# Substitutions in a nanobody directed at a KOW domain-containing protein

Target, a KOW domain-containing protein: MPPRCVHPPEFKPGDRVRIAGTGLYGKVGAVGHHRGVSAFVVDLLGPRRGDVHLSLATDLEHLD

Starting nanobody (VHH): QVQLVESGGGMVQPGGSLRLSCAASGFTFGDYFMSWVRRAPGKGPEWVSVIDISGSSTSYADSVEGRFTISRDNAKNTLYLQMNSLKPEDTALYYCARFVLGRGSPFDYWGQGTQVTVSS

A model of the two together, with the target as the first chain:
């Protein structure tokens, strides 16, 4: 099963993602840390184009 | 207790430049992603730029990419927005905002805003 979940970052700038449980989706932008945990800026697409969200890896899923 | 105070707005001609500043107090500035948000006349808030806690990772709305630069100085508790090649459509009230995790609004505190007017 997924060795890439162990070594490479789960999400990087440019990745297309959905935000679990919300119906929101977008592209990953800035990536950093917030209180010791990786956090991901998501530039939203579709109906929410022009909006932004800050998400944890556990809230994101790859679209591609 | 959290305070964000924007400054540096003004009136400029198209093609001009301005640098906005935001003085932060009442929280540990270096622990938070920060953002610039603008509100043009008759429109809702529009996200402009976001910066991570160290200043090393940034994102921009398509409408400003290549023209605006967000930066921060954590030693001075200050956020900046350098705006170049300004256009009339950049006319807006610009807010400094604290960018946070959550399901609601991504911005939990912002200031009074500073007015930028781009006009001939």
């Amino acid at each position: 099963m997924p060795p890439r979940c162990v070594h490479p970052p789960e999400f990087k700038p440019g990745d297309r993602v959905r935000i679990a449980g919300t119906g929101l989706y977008g592209k990953v932008g800035a990536v950093g840390h917030h209180r010791g945990v990786s956090a991901f800026v998501v530039d939203l697409l579709g109906p929410r184009r022009g909006d932004v969200h800050l998400s944890l890896a556990t809230d994101l899923e790859h679209l591609d | 207790q959290v305070q964000l105070v924007e400054s540096g707005g003004g009136m400029v001609q198209p093609g001009g430049s301005l640098r906005l500043s935001c003085a932060a107090s009442g929280f540990t500035f270096g622990d938070y992603f920060m953002s610039w948000v603008r509100r043009a006349p008759g429109k809702g808030p529009e996200w402009v730029s976001v910066i991570d806690i160290s200043g090393s990772s940034t994102s921009y709305a398509d409408s400003v990419e290549g023209r605006f630069t967000i930066s921060r100085d954590n030693a001075k508790n200050t956020l900046y927005l350098q705006m170049n090649s300004l256009k009339p459509e950049d006319t807006a009230l610009y807010y400094c905002a604290r960018f946070v995790l959550g399901r609601g609004s991504p911005f939990d505190y912002w200031g009074q805003g500073t007015q930028v007017t781009v006009s001939s």

The site comprises target strands bearing Ala30, Val41 and Val52 to Leu54, together with neighboring loops, notably Val31 to His34. The starting nanobody meets it through all three complementarity-determining regions (CDRs) and framework Trp47. Numbering is sequential along each chain. All structures and binding outcomes described here are computed, and none is measured.

## 1. Candidate V100T

V100T, in CDR3, is disfavored by the calculation relative to the starting design. Val100 only grazes target Leu54, yet with threonine the nanobody cannot be placed reliably. So marginal a contact does not explain the result.

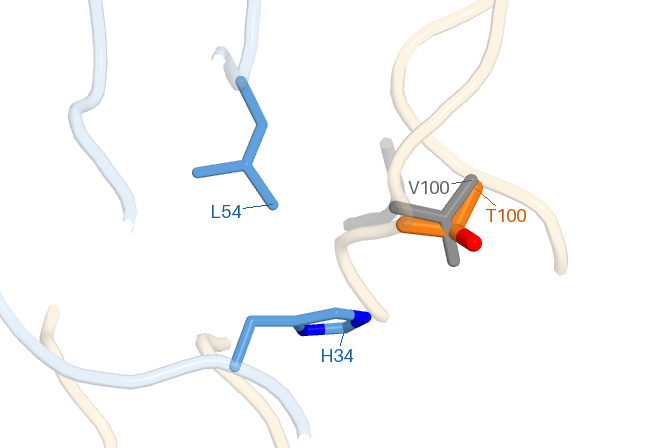
V100T beside target His34 and Leu54, with the old side chain gray, the new one orange and target residues blue. In every panel, a dashed line is a polar contact in that particular model; the description keeps to bonds found in a majority of the models.

## 2. Candidate T58I/R103T

T58I/R103T is a poorer predicted binder. Thr58 in CDR2 brushes target Ala30, and Arg103 in CDR3 brushes target His53. The candidate has no dependable bound structure, and the effects of the two substitutions cannot be separated.

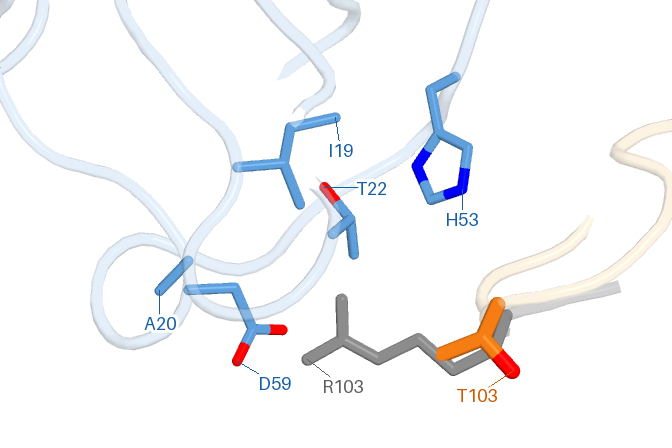
R103T with target Ile19, Ala20, Thr22, His53 and Asp59.

## 3. Candidate S57V

S57V, in CDR2, gives a predicted loss. Ser57 rests against target Ala30 and hydrogen-bonds to the backbone of target Val31. Valine has no hydroxyl to make that bond, which may be why the binding mode becomes uncertain.

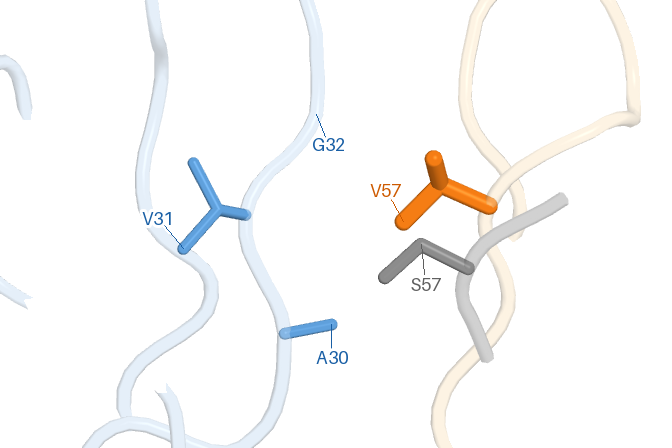
S57V with target Ala30, Val31 and Gly32.

## 4. Candidate F99L/F107Y

The CDR3 pair F99L/F107Y is favored by the calculation and becomes the running best. Phe99 spans target Val41, Val52, His53 and Leu54, whereas Leu99 keeps only Leu54. Tyr107, like Phe107, lies against target Val52.

Elsewhere, binder Trp47 gains a backbone hydrogen bond with target Gly50, Ser59 reaches target Gly29, and Arg103 bonds to the backbone of target Ala20. The nanobody may settle more comfortably, although neither substitution can be credited alone.

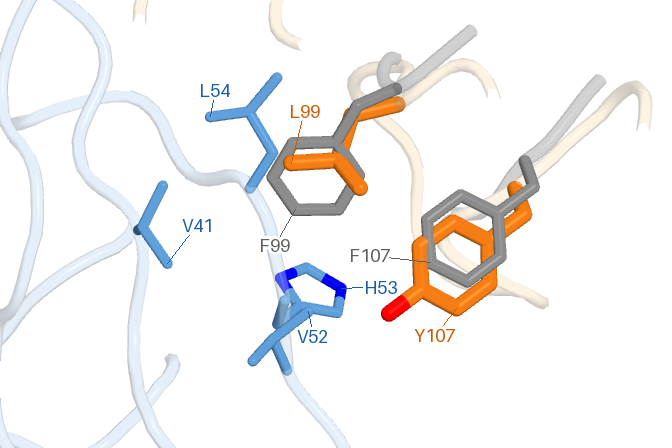
F99L/F107Y with target Val41, Val52, His53 and Leu54.

## 5. Candidate Y32Q

By the score, Y32Q in CDR1 is inferior to the new running best. Tyr32 skims target His34, while glutamine finds no stable partner. Binder Arg103 also loses its bond to target Ala20 and a salt bridge with target Asp59, so the cost may be indirect.

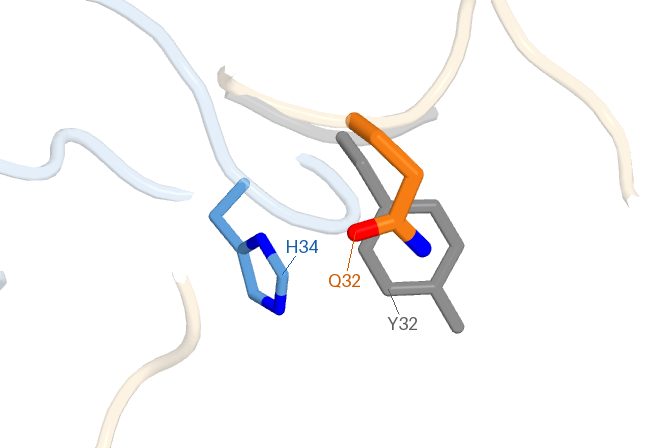
Y32Q beside target His34.

## 6. Candidate L99V/Y107H

L99V/Y107H brings a large predicted loss. Leu99 and Tyr107 cover target Leu54 and Val52, respectively, and no reliable complex emerges once they are replaced. A shorter side chain and a more polar ring could each suit this nonpolar patch less well.

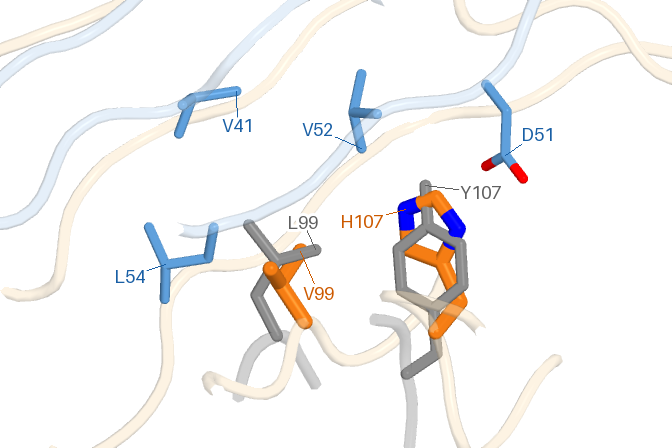
L99V/Y107H with target Val41, Asp51, Val52 and Leu54.

## 7. Candidate F33L/V50T

The calculation strongly disfavors F33L/V50T. Phe33 in CDR1 nestles among target Gly32, His33, Ala39, Val41 and Leu54, and Val50 in CDR2 also meets Val41. The candidate's placement is unresolved, plausibly because both substitutions thin the hydrophobic cover of this surface.

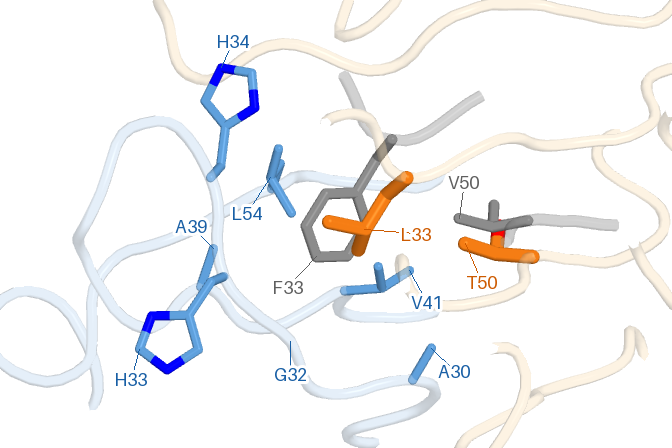
F33L/V50T with target Ala30, Gly32, His33, His34, Ala39, Val41 and Leu54.

## 8. Candidate I53T/T58G

I53T/T58G, in CDR2, is a poorer predicted binder. Ile53 leans on target His33, whereas Thr53 hydrogen-bonds to its backbone. Position 58 still just reaches target Ala30, but binder Arg103 loses its salt bridge. The new bond may not repay these losses or the flexibility that glycine adds.

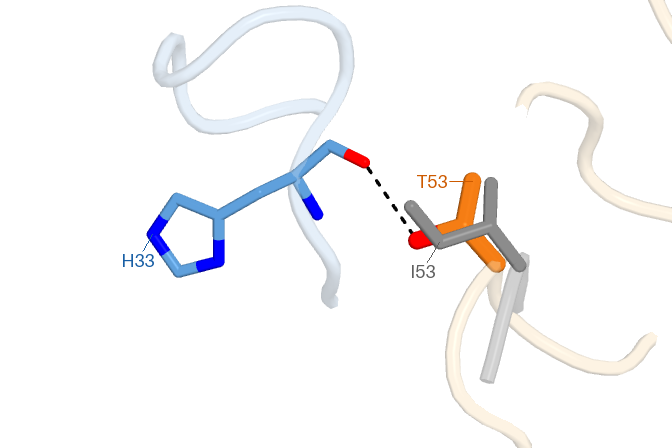
I53T beside target His33.

## 9. Candidate S57I

S57I is far inferior by the score. It removes the hydroxyl that bonds to target Val31 and leaves no trustworthy bound model. Together with S57V, this suggests that branched, nonpolar side chains are ill suited to this stretch of target backbone.

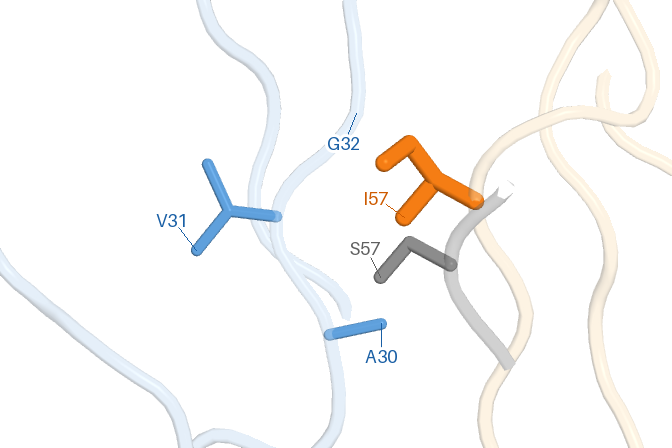
S57I with target Ala30, Val31 and Gly32.

## 10. Candidate F33Y

F33Y produces a large predicted loss. Tyrosine keeps most of the phenylalanine's packing and adds hydrogen bonds to the backbone of target Gly32 and Ala39. However, packing against target His33 disappears, as do the links from binder Arg103 to target Ala20 and Asp59. Burying a hydroxyl means stripping away its water, and accommodating it here may also shift the nanobody.

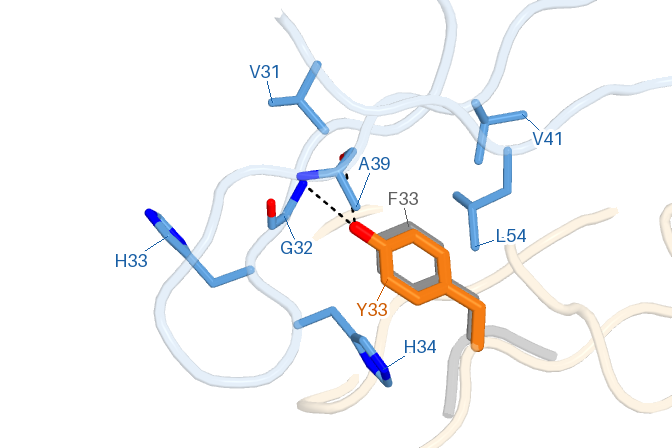
F33Y with target Val31 to His34, Ala39, Val41 and Leu54.

## 11. Candidate S59D/Y107W

S59D/Y107W is strongly disfavored by the calculation. Ser59 in CDR2 sits against target Gly29 and Ala30, bonding to the latter's backbone, and Tyr107 contacts target Val52. The new arrangement is uncertain. Either a negative charge near target Asp43 or the bulk of tryptophan could be responsible.

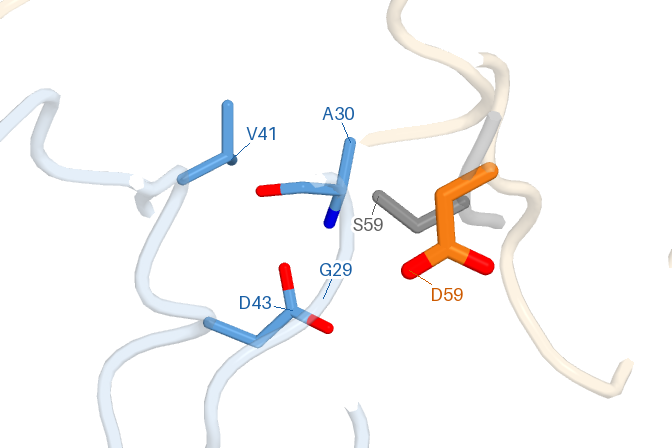
S59D with target Gly29, Ala30, Val41 and Asp43.

## 12. Candidate I53H/S59F

I53H/S59F yields a predicted loss. Binder His53 contacts target His33 and His34 and bonds to the His33 backbone, Phe59 extends to target Val41 and Asp43, and binder Asp31 gains a salt bridge with target Arg35. These additions may be outweighed by losing the Ser59 bond to target Ala30 and the Tyr107 contact with target Val52.

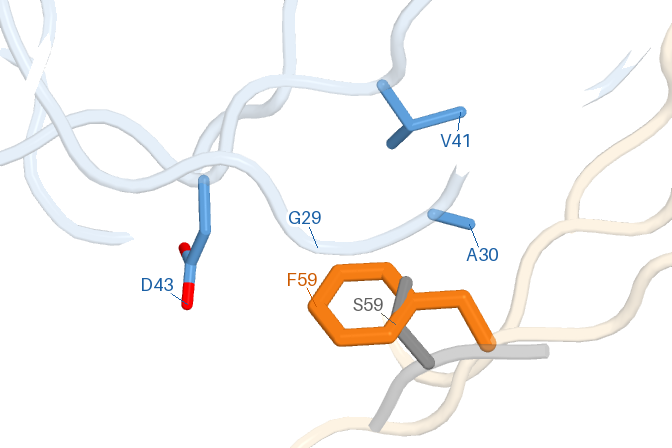
S59F with target Gly29, Ala30, Val41 and Asp43.

## 13. Candidate F33L

F33L alone is a much poorer predicted binder. Without the ring that spans target Gly32, His33, Ala39, Val41 and Leu54, the nanobody has no well-defined placement. Leucine is also hydrophobic, so the size and flatness of phenylalanine probably matter.

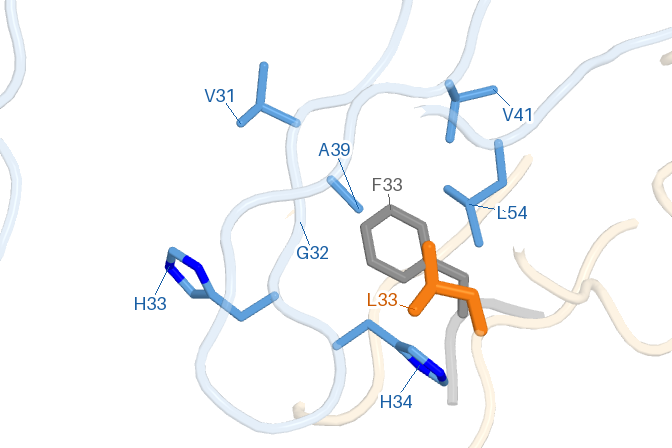
F33L with target Val31 to His34, Ala39, Val41 and Leu54.

## 14. Candidate D52M/L101N

D52M/L101N is far inferior by the score. Asp52 in CDR2 lightly touches target Val31 and Gly32, while Leu101 in CDR3 lies against target His34, Leu54, Ser55 and Leu56. No convincing complex results. Polar asparagine beside the target leucines is a plausible cause, but methionine may contribute.

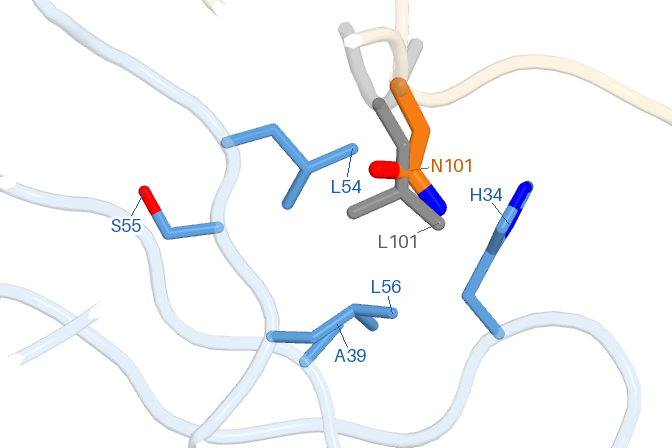
L101N with target His34, Ala39, Leu54, Ser55 and Leu56.

## 15. Candidate L101P

L101P gives a predicted gain and joins F99L/F107Y in the running best. Proline retains target His34, Leu54 and Leu56, giving up Ser55, and binder Gly102 gains a backbone-to-backbone hydrogen bond with target Leu54. Binder Pro106 moves from target Val52 to His53, and Tyr107 ceases to pack against Val52. Proline restricts the backbone and may hold CDR3 in a shape that pairs with the target strand.

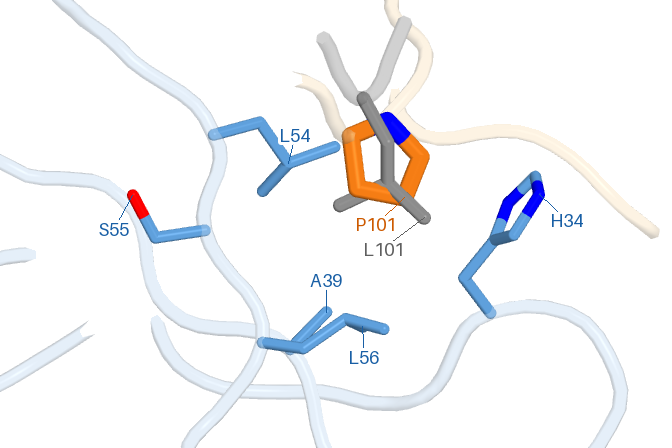
L101P with target His34, Ala39, Leu54, Ser55 and Leu56.

## 16. Candidate P101E

P101E is disfavored by the calculation against this running best. Glutamate keeps contact with target Leu54 and Leu56 but leaves His34 and brings a like charge near target Asp59. The Gly102 backbone bond is lost, binder Pro106 and Tyr107 return to target Val52, and Phe33 gains target Val31. Repulsion and a looser loop may both contribute.

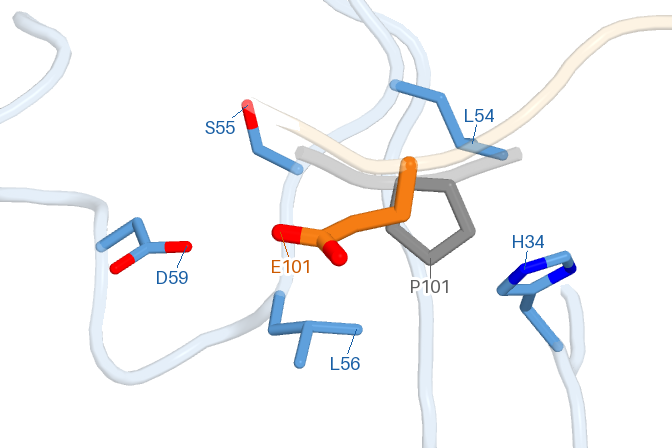
P101E with target His34, Leu54, Ser55, Leu56 and Asp59.

## 17. Candidate L99V/V100I

A large predicted loss follows L99V/V100I. Val99 still meets target Leu54, and Ile100 grazes it but no longer reaches target His34. Binder Pro106 loses its contact with target His53. These modest changes do not account for the size of the effect.

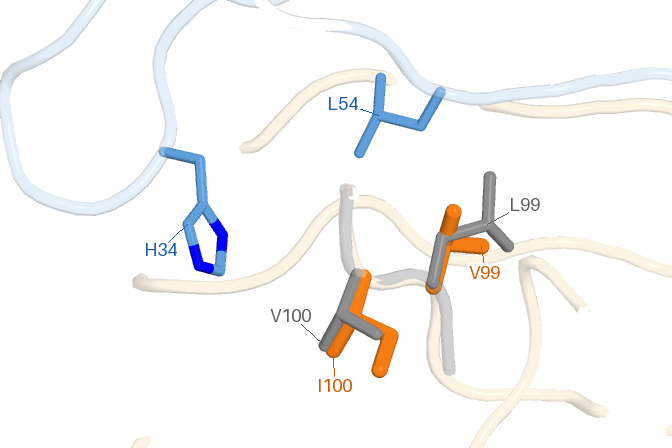
L99V/V100I with target His34 and Leu54.

## 18. Candidate F33L/Y107I

F33L/Y107I is a far poorer predicted binder, and its bound geometry is unresolved. Tyr107 now only skims target Val52, whereas Phe33 remains seated between the target's Gly32 loop and Leu54. Since F33L alone is strongly disfavored in candidate 13, it is the likelier cause.

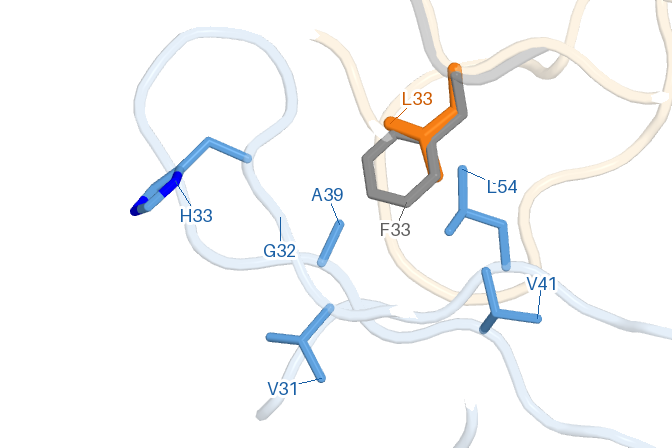
F33L laid onto the earlier design's pose, with target Val31, Gly32, His33, Ala39, Val41 and Leu54.

## 19. Candidate L99E

The calculation strongly disfavors L99E. Leu99 makes a nonpolar contact with target Leu54, and the glutamate variant cannot be positioned with confidence. Burying a carboxylate against this hydrophobic surface is probably costly.

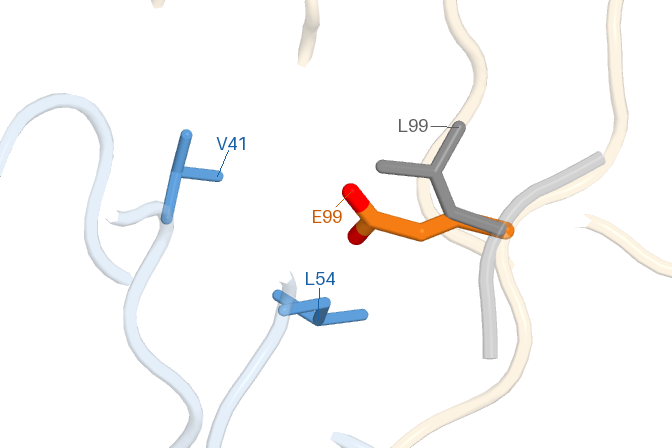
L99E laid onto the earlier design's pose, with target Val41 and Leu54.

## Final design

The overall best is candidate 15, which carries F99L/L101P/F107Y: QVQLVESGGGMVQPGGSLRLSCAASGFTFGDYFMSWVRRAPGKGPEWVSVIDISGSSTSYADSVEGRFTISRDNAKNTLYLQMNSLKPEDTALYYCARLVPGRGSPYDYWGQGTQVTVSS

It is a far better predicted binder than the starting nanobody, although confidence in its modelled interface is moderate.

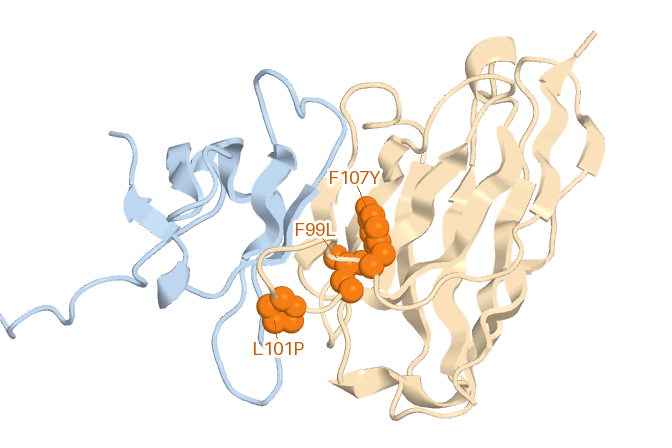
The final complex, with the target pale blue, the binder pale orange and side chains that differ from the start as orange spheres.

## What this target wants from a binder

The predictions favor a hydrophobic center over target Ala39, Val41 and Leu54, occupied by binder Phe33. Both leucine and tyrosine are strongly disfavored there, which suggests a need for a plain aromatic ring. Binder Val50 and Ile53 extend the packing, as does Trp47, which is never varied.

In CDR2, the predictions favor small hydroxyl side chains, Ser57 and Ser59, that bond to the target backbone at Val31 and Ala30. The evidence for Ser59 comes only from paired substitutions.

In CDR3, they favor nonpolar Leu99, introduced together with Tyr107, and Pro101 around target Leu54. Binder Gly102 pairs with that strand, and Arg103 reaches target Ala20.

The changes to avoid, by these predictions, are glutamate at binder positions 99 and 101, branched nonpolar residues at 57, and possibly valine at 99, which appears only in pairs. Added contacts alone do not ensure a predicted gain, particularly when existing ones are given up.